Substitutions in an antibody Fv modelled against a bacterial integron gene cassette protein

Target sequence: MNLIACEEIDWHDCVIRSVLISPVNDQVELLVDYPVNWDENQWAPRVLKFLDAHGYKEYEGPFAGTPTILAATSSTQQNGWKLIRLDTNAGFREVFCKGISLELPATG

Starting Fv sequence: VH: QVQLVESGGGLVQPGGSLRLSCAASGLTFRLYYMNWVRQAPGKGLEWVSVILARDITGYADSVKGRFTISRHNSKNTLYLEMNSLRPEDTAVYYCARLPEDTVRSMDVWGQGTTVTVSS VL: DIQLTQSPSSLSASVGDRVTITCQASQDIRNYLNWYQQKPGKAPKLLIYDATKLQTGVPSRFSASGSGTDFTFTISSLQPEDIATYYCQHFNIYGKIHATFGGGTKVEIK

In silico complex, binder last:
Amino acid sequence: MNLIACEEIDWHDCVIRSVLISPVNDQVELLVDYPVNWDENQWAPRVLKFLDAHGYKEYEGPFAGTPTILAATSSTQQNGWKLIRLDTNAGFREVFCKGISLELPATG
Amino acid sequence: QVQLVESGGGLVQPGGSLRLSCAASGLTFRLYYMNWVRQAPGKGLEWVSVILARDITGYADSVKGRFTISRHNSKNTLYLEMNSLRPEDTAVYYCARLPEDTVRSMDVWGQGTTVTVSS
Amino acid sequence: DIQLTQSPSSLSASVGDRVTITCQASQDIRNYLNWYQQKPGKAPKLLIYDATKLQTGVPSRFSASGSGTDFTFTISSLQPEDIATYYCQHFNIYGKIHATFGGGTKVEIK
């Protein structure tokens, strides 16, 4: 498990392919097309995993297509949890978490 | 300090083509989405186009199908390819940056380049 | 598409006066409205974003309020350097991508 600071993630232009919410593990996972080489326009699948997550919300209007993350912000709450807000071209998503990891998807 | 400098304006006949450039400095260019905004002589501001991601662009209805926004991140340059130009496209053209975190405002502007479309 | 209607289109006021400009959106745009200043011959400058938030380096005499459809921009004490045209602006990034400016308000000193 490789925890990563929100500021070190290349959120910008990630395409969200799917969301997995795992209440048993208190995790939310975003399967994204992640920018692995900006200069060569290379994207690869990655999982952005929110750890000890709660309060995952999606606000999206009627929109055909896959959401692309345009901006991300992180704010630390008084209790030490982070509120992560993702703005997309379809709306926004929020989650409270204690950590984030960037992982390769499970082999399929 | 962040600077945006437009170039490529000039006099062109109706039906002609022109490519504008916006050179950016003092920033990590790839992190910022970019707009073109124009202002006809004596008129207000009119949004022209935005590039949010490679596949995600927006255009004002008045230019859709005629103008193409693009960028080259390693050259720190934004472009506007303008085709089938009309006299009503005469304006000062500004490039403007979206902030990294909000992406809803235009926090840095260039000084503009003038396009004149005259028969 | 969203339309923004600014009022008034022009005004004259004395140094020290409180100046108020309004912007009305054709539908609910929450707090997604910005205000810009453009001095003659210059590029626009962002003053206020997200309806109420002052951009860094902008003097505190500038303020704004509103949400939904009705927005107000205020200069608490007009200064000579505030001679400019002021624009409200909305940017929709959800679904159909489109930005809209209001028609502008020209502010002059008496």
């Amino acid at each position: 498990m490789n925890l990563i600071a929100c500021e070190e993630i290349d959120w910008h232009d990630c395409v969200i392919r799917s969301v997995l919410i795992s209440p048993v593990n208190d995790q939310v996972e975003l399967l994204v097309d992640y920018p692995v080489n900006w200069d060569e326009n290379q994207w690869a699948p990655r999982v952005l995993k929110f750890l000890d997550a709660h309060g995952y919300k999606e606000y999206e209007g009627p929109f055909a297509g896959t959401p692309t993350i345009l901006a991300a912000t992180s704010s630390t709450q008084q209790n030490g949890w982070k509120l992560i807000r993702l703005d997309t071209n379809a709306g926004f998503r929020e989650v409270f978490c204690k950590g984030i990891s960037l992982e390769l998807p499970a082999t399929g | 300090q962040v600077q945006l400098v437009e170039s490529g304006g000039g006099l062109v006949q109706p039906g002609g083509s022109l490519r504008l450039s916006c050179a950016a400095s003092g920033l990590t260019f790839r992190l910022y989405y970019m707009n073109w905004v124009r202002q006809a002589p004596g008129k207000g501001l009119e949004w022209v186009s935005v590039i949010l991601a490679r596949d995600i662009t927006g255009y004002a209805d008045s230019v859709k199908g005629r103008f193409t926004i693009s960028r080259h991140n390693s050259k720190n340059t934004l472009y506007l390819e303008m085709n089938s130009l009309r006299p009503e496209d005469t304006a000062v053209y500004y490039c403007a940056r979206l902030p990294e975190d909000t992406v809803r405002s235009m926090d840095v502007w260039g000084q503009g380049t003038t396009v004149t479309v005259s028969s | 598409d969203i339309q923004l209607t600014q009022s008034p289109s022009s005004l004259s006021a004395s140094v020290g006066d409180r100046v108020t400009i309004t912007c009305q959106a054709s539908q609910d745009i929450r707090n997604y409205l910005n205000w810009y200043q453009q001095k003659p011959g210059k590029a626009p400058k962002l003053l206020i974003y997200d309806a109420t938030k002052l951009q860094t380096g902008v003097p505190s005499r500038f303020s704004a309020s509103g949400s939904g459809t009705d927005f107000t921009f205020t200069i608490s004490s007009l200064q000579p350097e505030d001679i400019a045209t002021y624009y409200c602006q909305h940017f929709n990034i959800y679904g159909k991508i489109h930005a809209t400016f209001g028609g502008g308000t020209k502010v002059e000193i008496k």

The site spans target strand residues Asp13, Asn41, Trp43, Thr68, Leu70, Ala71, Asp87 and Thr88, and loop residues Asp10, His12, Trp38, Asp39 and Asn89 to Gly91. Binder residues carry H: (heavy) or L: (light) and are numbered sequentially along each chain; unprefixed residues are the target's. All structures and binding effects, however plausible, are computed rather than measured.

Design 1. If we introduce H:Phe29 to Ser and L:Ile93 to Phe, predicted binding holds about steady. Neither residue at H:29, in CDR-H1, makes a lasting contact. In CDR-L3, isoleucine packs against Leu70, whereas phenylalanine only grazes Asn89. Elsewhere, H:Tyr32 gains His12 and Trp38 while H:Arg104 loses its salt bridge to Asp87, so the changes may offset each other. The start remains the running best.

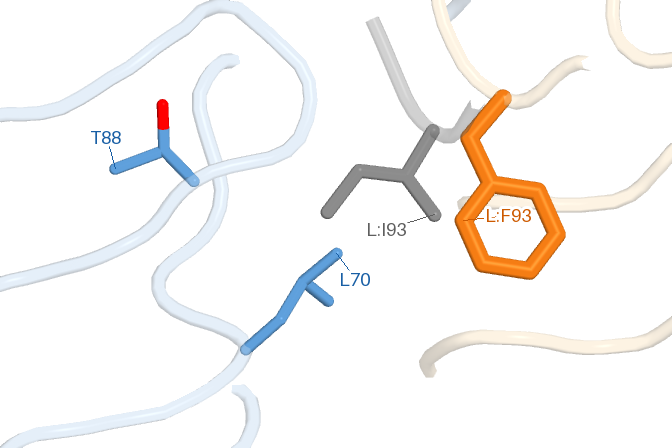
L:Ile93 to Phe near Leu70 and Thr88, with the old side chain gray, the new one orange and target residues blue. Throughout, dashed lines are the polar contacts of just the one model drawn; a bond that most other predictions lack is treated as absent in the text.

Design 2. With H:Tyr33 to Asn and L:Arg30 to Leu, the binder is predicted to hold the target less firmly. The CDR-H1 tyrosine hydrogen-bonds to His12 and Asp13 and packs against both and Leu70; the CDR-L1 arginine just brushes Phe92. The variant cannot be placed reliably, so the cause is unresolved. Both are dropped.

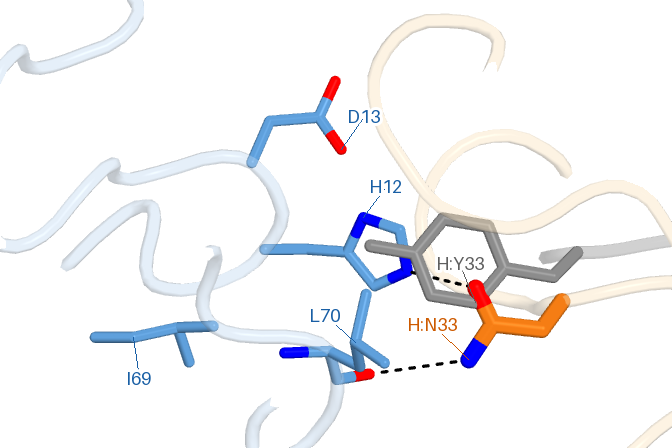
H:Tyr33 to Asn near His12, Asp13 and Leu70.

Design 3. Computed against the running best, H:Ile56 to Gly is strongly negative for binding. This CDR-H2 isoleucine rests on Thr68 and Asn89, and the variant has no dependable pose. Glycine probably removes useful packing and loosens the loop. Isoleucine stays.

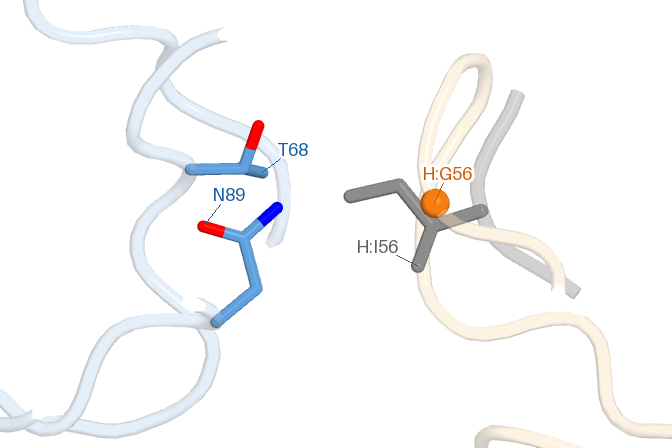
H:Ile56 to Gly near Thr68 and Asn89.

Design 4. Adding H:Phe29 to Ser and L:Arg30 to Ser should make binding tighter. Neither serine touches the target steadily. As in design 1, H:Tyr32 gains His12 and Trp38, and H:Tyr33 trades its hydrogen bond to Asp13 for one to the Leu70 backbone. H:Arg104 loses the Asp87 salt bridge but also an unfavorable approach to Arg85. The benefit seems indirect and cannot be assigned to either serine. This becomes the running best.

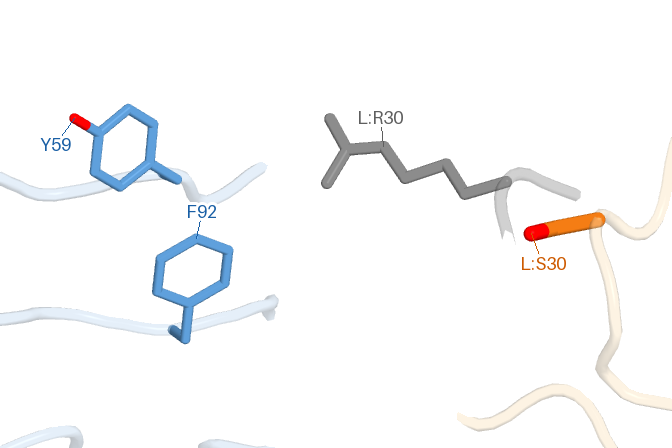
L:Arg30 to Ser near Tyr59 and Phe92.

Design 5. Compared with the running best, the binder carrying H:Asp55 to Ile and L:Ile93 to Phe shows a loss of predicted affinity. In CDR-H2, faint contact with Gly65 and Thr66 gives way to packing on Val15, and H:Leu52 and H:Arg54 gain backbone hydrogen bonds. L:Phe93 skims only Asn89, where isoleucine also skims Leu70 and Thr88. These contacts do not explain the loss, and neither substitution is kept.

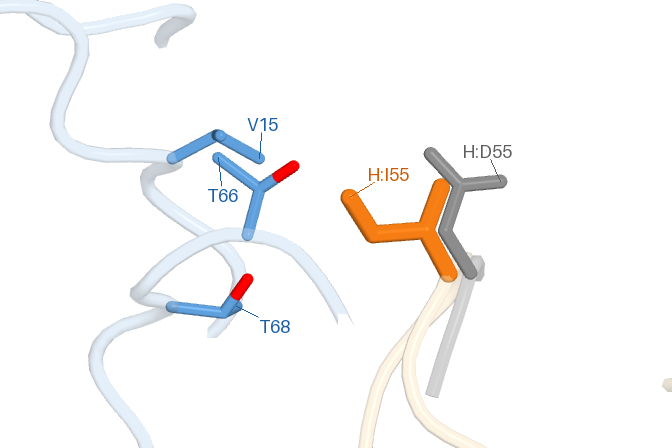
H:Asp55 to Ile near Val15, Thr66 and Thr68.

Design 6. The modelled outcome of H:Ile56 to Thr with L:Ile93 to Phe is a less stable complex. H:Ile56 covers Gly65, Thr66, Thr68 and Asn89, whereas the smaller threonine retains only Asn89. L:Phe93 again makes just glancing contact. Either could contribute, and both are set aside.

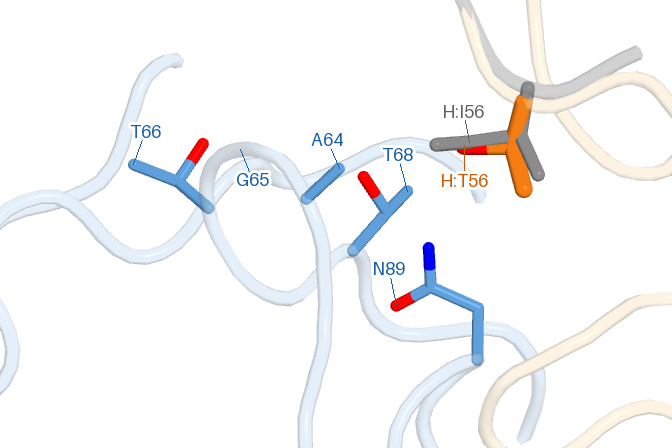
H:Ile56 to Thr near Gly65, Thr66, Thr68 and Asn89.

Design 7. If we introduce H:Tyr32 to Pro and L:Ile93 to Phe, we see much looser predicted binding. No trustworthy pose emerges. Proline removes the ring lying against His12 and Trp38 and may distort CDR-H1, although its effect is not separable from that of L:Phe93. The running best stands.

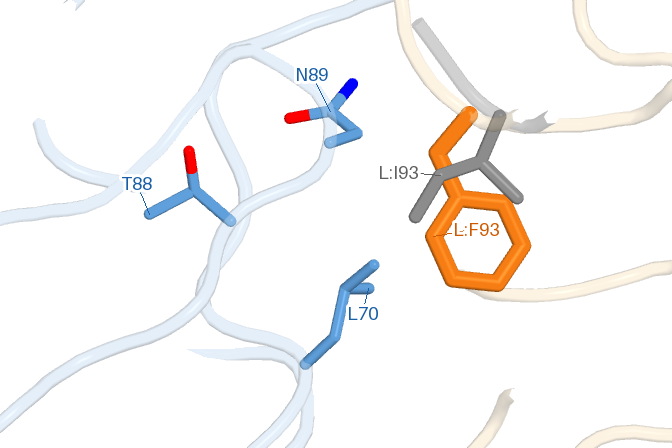
L:Ile93 to Phe near Leu70, Thr88 and Asn89.

Design 8. With H:Arg54 to Asn, the binder is expected to grip the target less firmly. The CDR-H2 arginine packs on Trp43; asparagine instead hydrogen-bonds to Asn41. New contacts from H:Asn73 to Asp39 and H:Glu100 to His12 apparently fail to replace a long, cationic side chain against an aromatic ring. Arginine is retained.

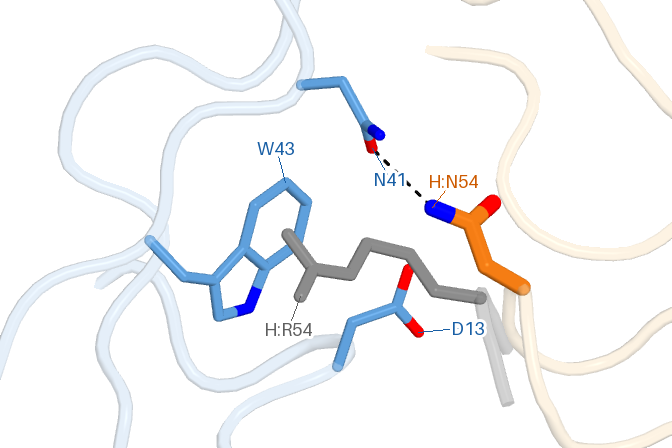
H:Arg54 to Asn near Asp13, Asn41 and Trp43.

Design 9. Computed against the running best, H:Arg30 to Met with H:Arg54 to Phe is strongly negative for binding. H:Arg30, in CDR-H1, forms a salt bridge with Asp10 and packs on Trp38, while H:Arg54 meets Trp43. The variant's pose is uncertain, but losing both positive charges plausibly hurts at this acidic, aromatic surface. Both arginines stay.

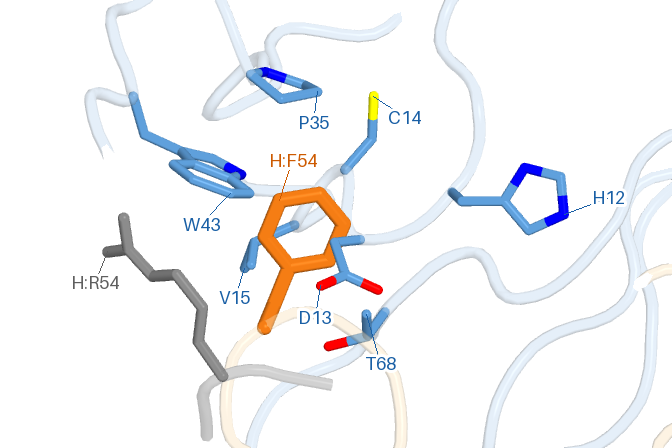
H:Arg54 to Phe, laid onto the earlier design's pose, near Asp13, Val15 and Trp43.

Design 10. Adding H:Tyr32 to Leu should make binding weaker. Leucine still reaches His12 and Trp38, so the partners alone do not explain the result. A flat aromatic ring may fit them better than a branched aliphatic group. Tyrosine is kept.

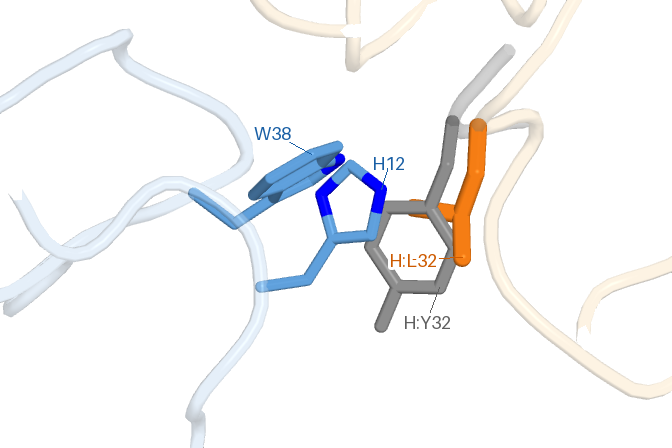
H:Tyr32 to Leu near His12 and Trp38.

Design 11. Relative to the running best, the binder carrying H:Tyr33 to Gly and H:Ile56 to Thr shows a gain in predicted affinity. Glycine gives up the tyrosine's contacts with His12 and Leu70. Threonine keeps Asn89 and now hydrogen-bonds to Thr68, unlike in design 6. H:Ala53 gains packing on Asp13, and H:Arg54 a backbone hydrogen bond to it. Removing the ring may let CDR-H2 settle closer, but neither substitution is isolated. Both pass into the new running best.

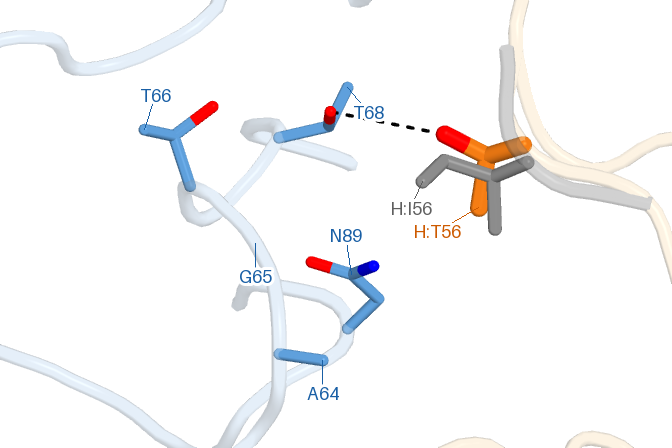
H:Ile56 to Thr near Gly65, Thr66, Thr68 and Asn89.

Design 12. The modelled outcome of H:Ala53 to Pro with L:Ile93 to Phe is a greatly destabilized complex. The variant has no reliable placement. Proline could disturb CDR-H2 where alanine sits against Asp13, though L:Phe93 may share responsibility. Neither is carried forward.

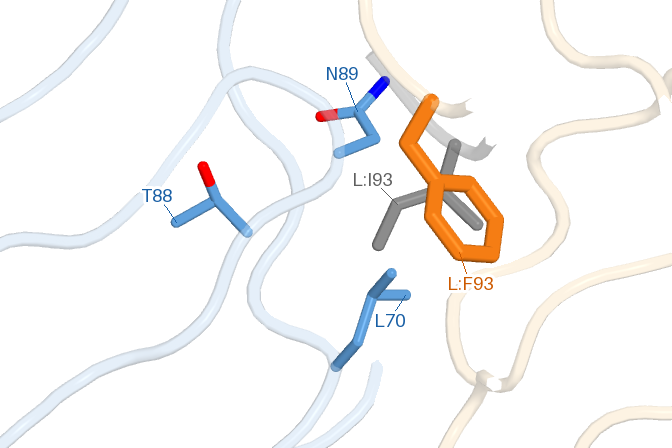
L:Ile93 to Phe, laid onto the earlier design's pose, near Leu70, Thr88 and Asn89.

Design 13. If we introduce H:Thr56 to Pro, predicted binding becomes much looser. Threonine engages Thr68 and Asn89, but the proline variant cannot be positioned with confidence. Together with design 3, this suggests that the position needs an ordinary backbone as well as a side chain. Proline is rejected.

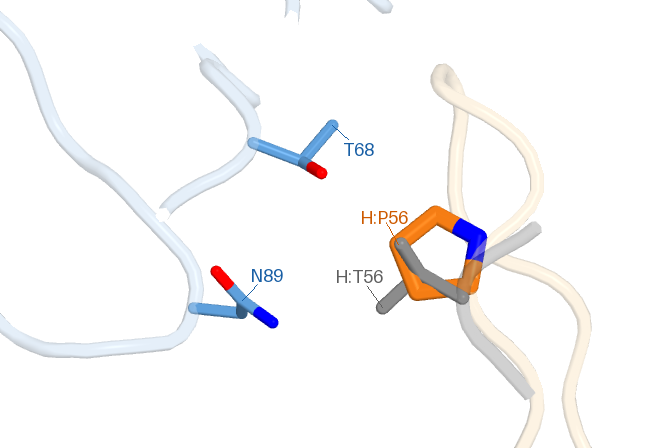
H:Thr56 to Pro, laid onto the earlier design's pose, near Thr68 and Asn89.

Design 14. With H:Tyr32 to Trp, the binder is predicted to hold the target less firmly. Tryptophan packs on His12 and Trp38, as tyrosine does. Since leucine also falls short, tyrosine's particular size and shape seem to matter more than aromatic character alone. Tyrosine remains.

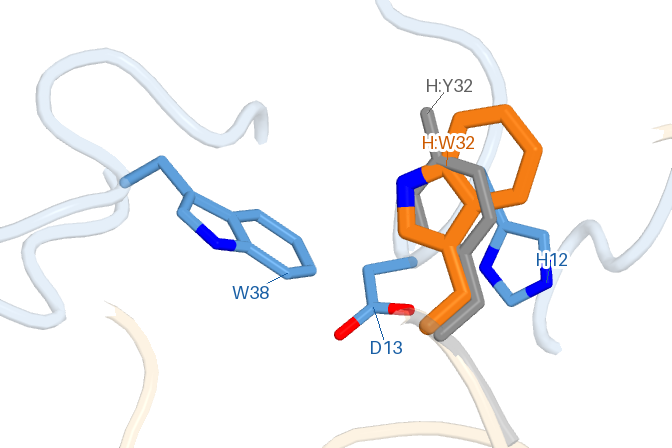
H:Tyr32 to Trp near His12, Asp13 and Trp38.

Design 15. Computed against the running best, H:Thr56 to Leu is positive for binding. Leucine keeps the packing on Asn89 and forfeits the hydrogen bond to Thr68, which therefore looks dispensable. A larger nonpolar side chain may fit better, although no new contact accounts for the gain. This becomes the running best.

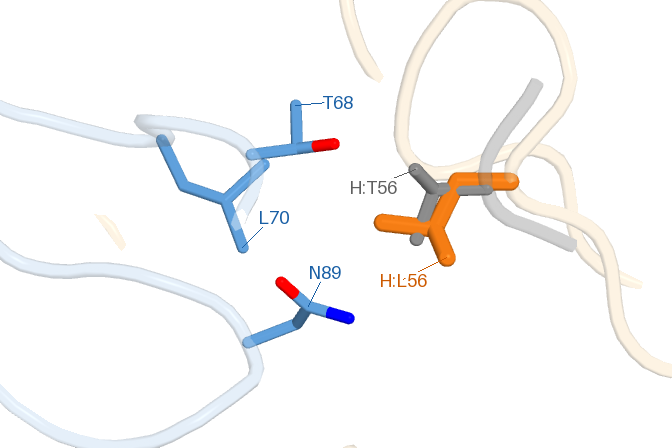
H:Thr56 to Leu near Thr68, Leu70 and Asn89.

Design 16. Adding H:Arg30 to Met should make binding much weaker. Methionine still packs on Trp38 but cannot form the salt bridge with Asp10, and H:Tyr32 loses its own contact with Trp38. The charge pair probably anchors CDR-H1, which may also account for much of the loss in design 9. Arginine is retained.

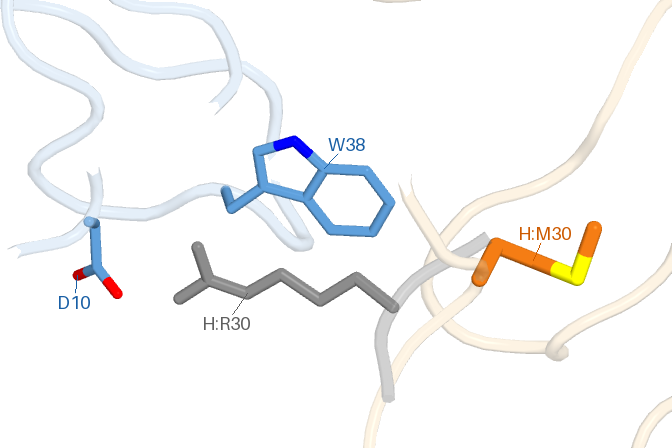
H:Arg30 to Met near Asp10 and Trp38.

Design 15 is the best overall, combining H:Phe29 to Ser, H:Tyr33 to Gly, H:Ile56 to Leu and L:Arg30 to Ser. It is predicted to bind far better than the start, with moderate confidence in the modelled interface.

Final sequence: VH: QVQLVESGGGLVQPGGSLRLSCAASGLTSRLYGMNWVRQAPGKGLEWVSVILARDLTGYADSVKGRFTISRHNSKNTLYLEMNSLRPEDTAVYYCARLPEDTVRSMDVWGQGTTVTVSS VL: DIQLTQSPSSLSASVGDRVTITCQASQDISNYLNWYQQKPGKAPKLLIYDATKLQTGVPSRFSASGSGTDFTFTISSLQPEDIATYYCQHFNIYGKIHATFGGGTKVEIK

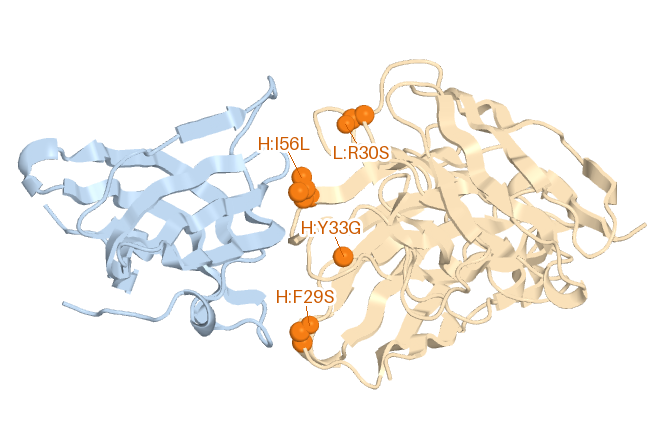
The whole final complex, with the target pale blue, the binder pale orange and side chains that differ from the start as orange spheres.

For this target, the predictions favor an interface carried mainly by the heavy chain: arginine at H:30 for Asp10 and Trp38, tyrosine at H:32 for His12 and Trp38, arginine at H:54 for Trp43, and leucine at H:56 for Asn89. Small residues at H:29, H:33 and L:30 are favored, though only in paired substitutions. Supporting contacts come from H:Ala53 on Asp13, framework residues H:Arg71, H:Asn73 and H:Ser74 around Asp13, Trp38 and Asp39, H:Thr102 on Ala71, and L:Tyr94 along Asn89 to Gly91; none of these is tested alone.

The predictions argue against removing the charge at H:30 or H:54, resizing H:32, or placing glycine or proline at H:56. Proline at H:32 or H:53 is also suspect, although each is seen only alongside L:Phe93, which appears in no improved design.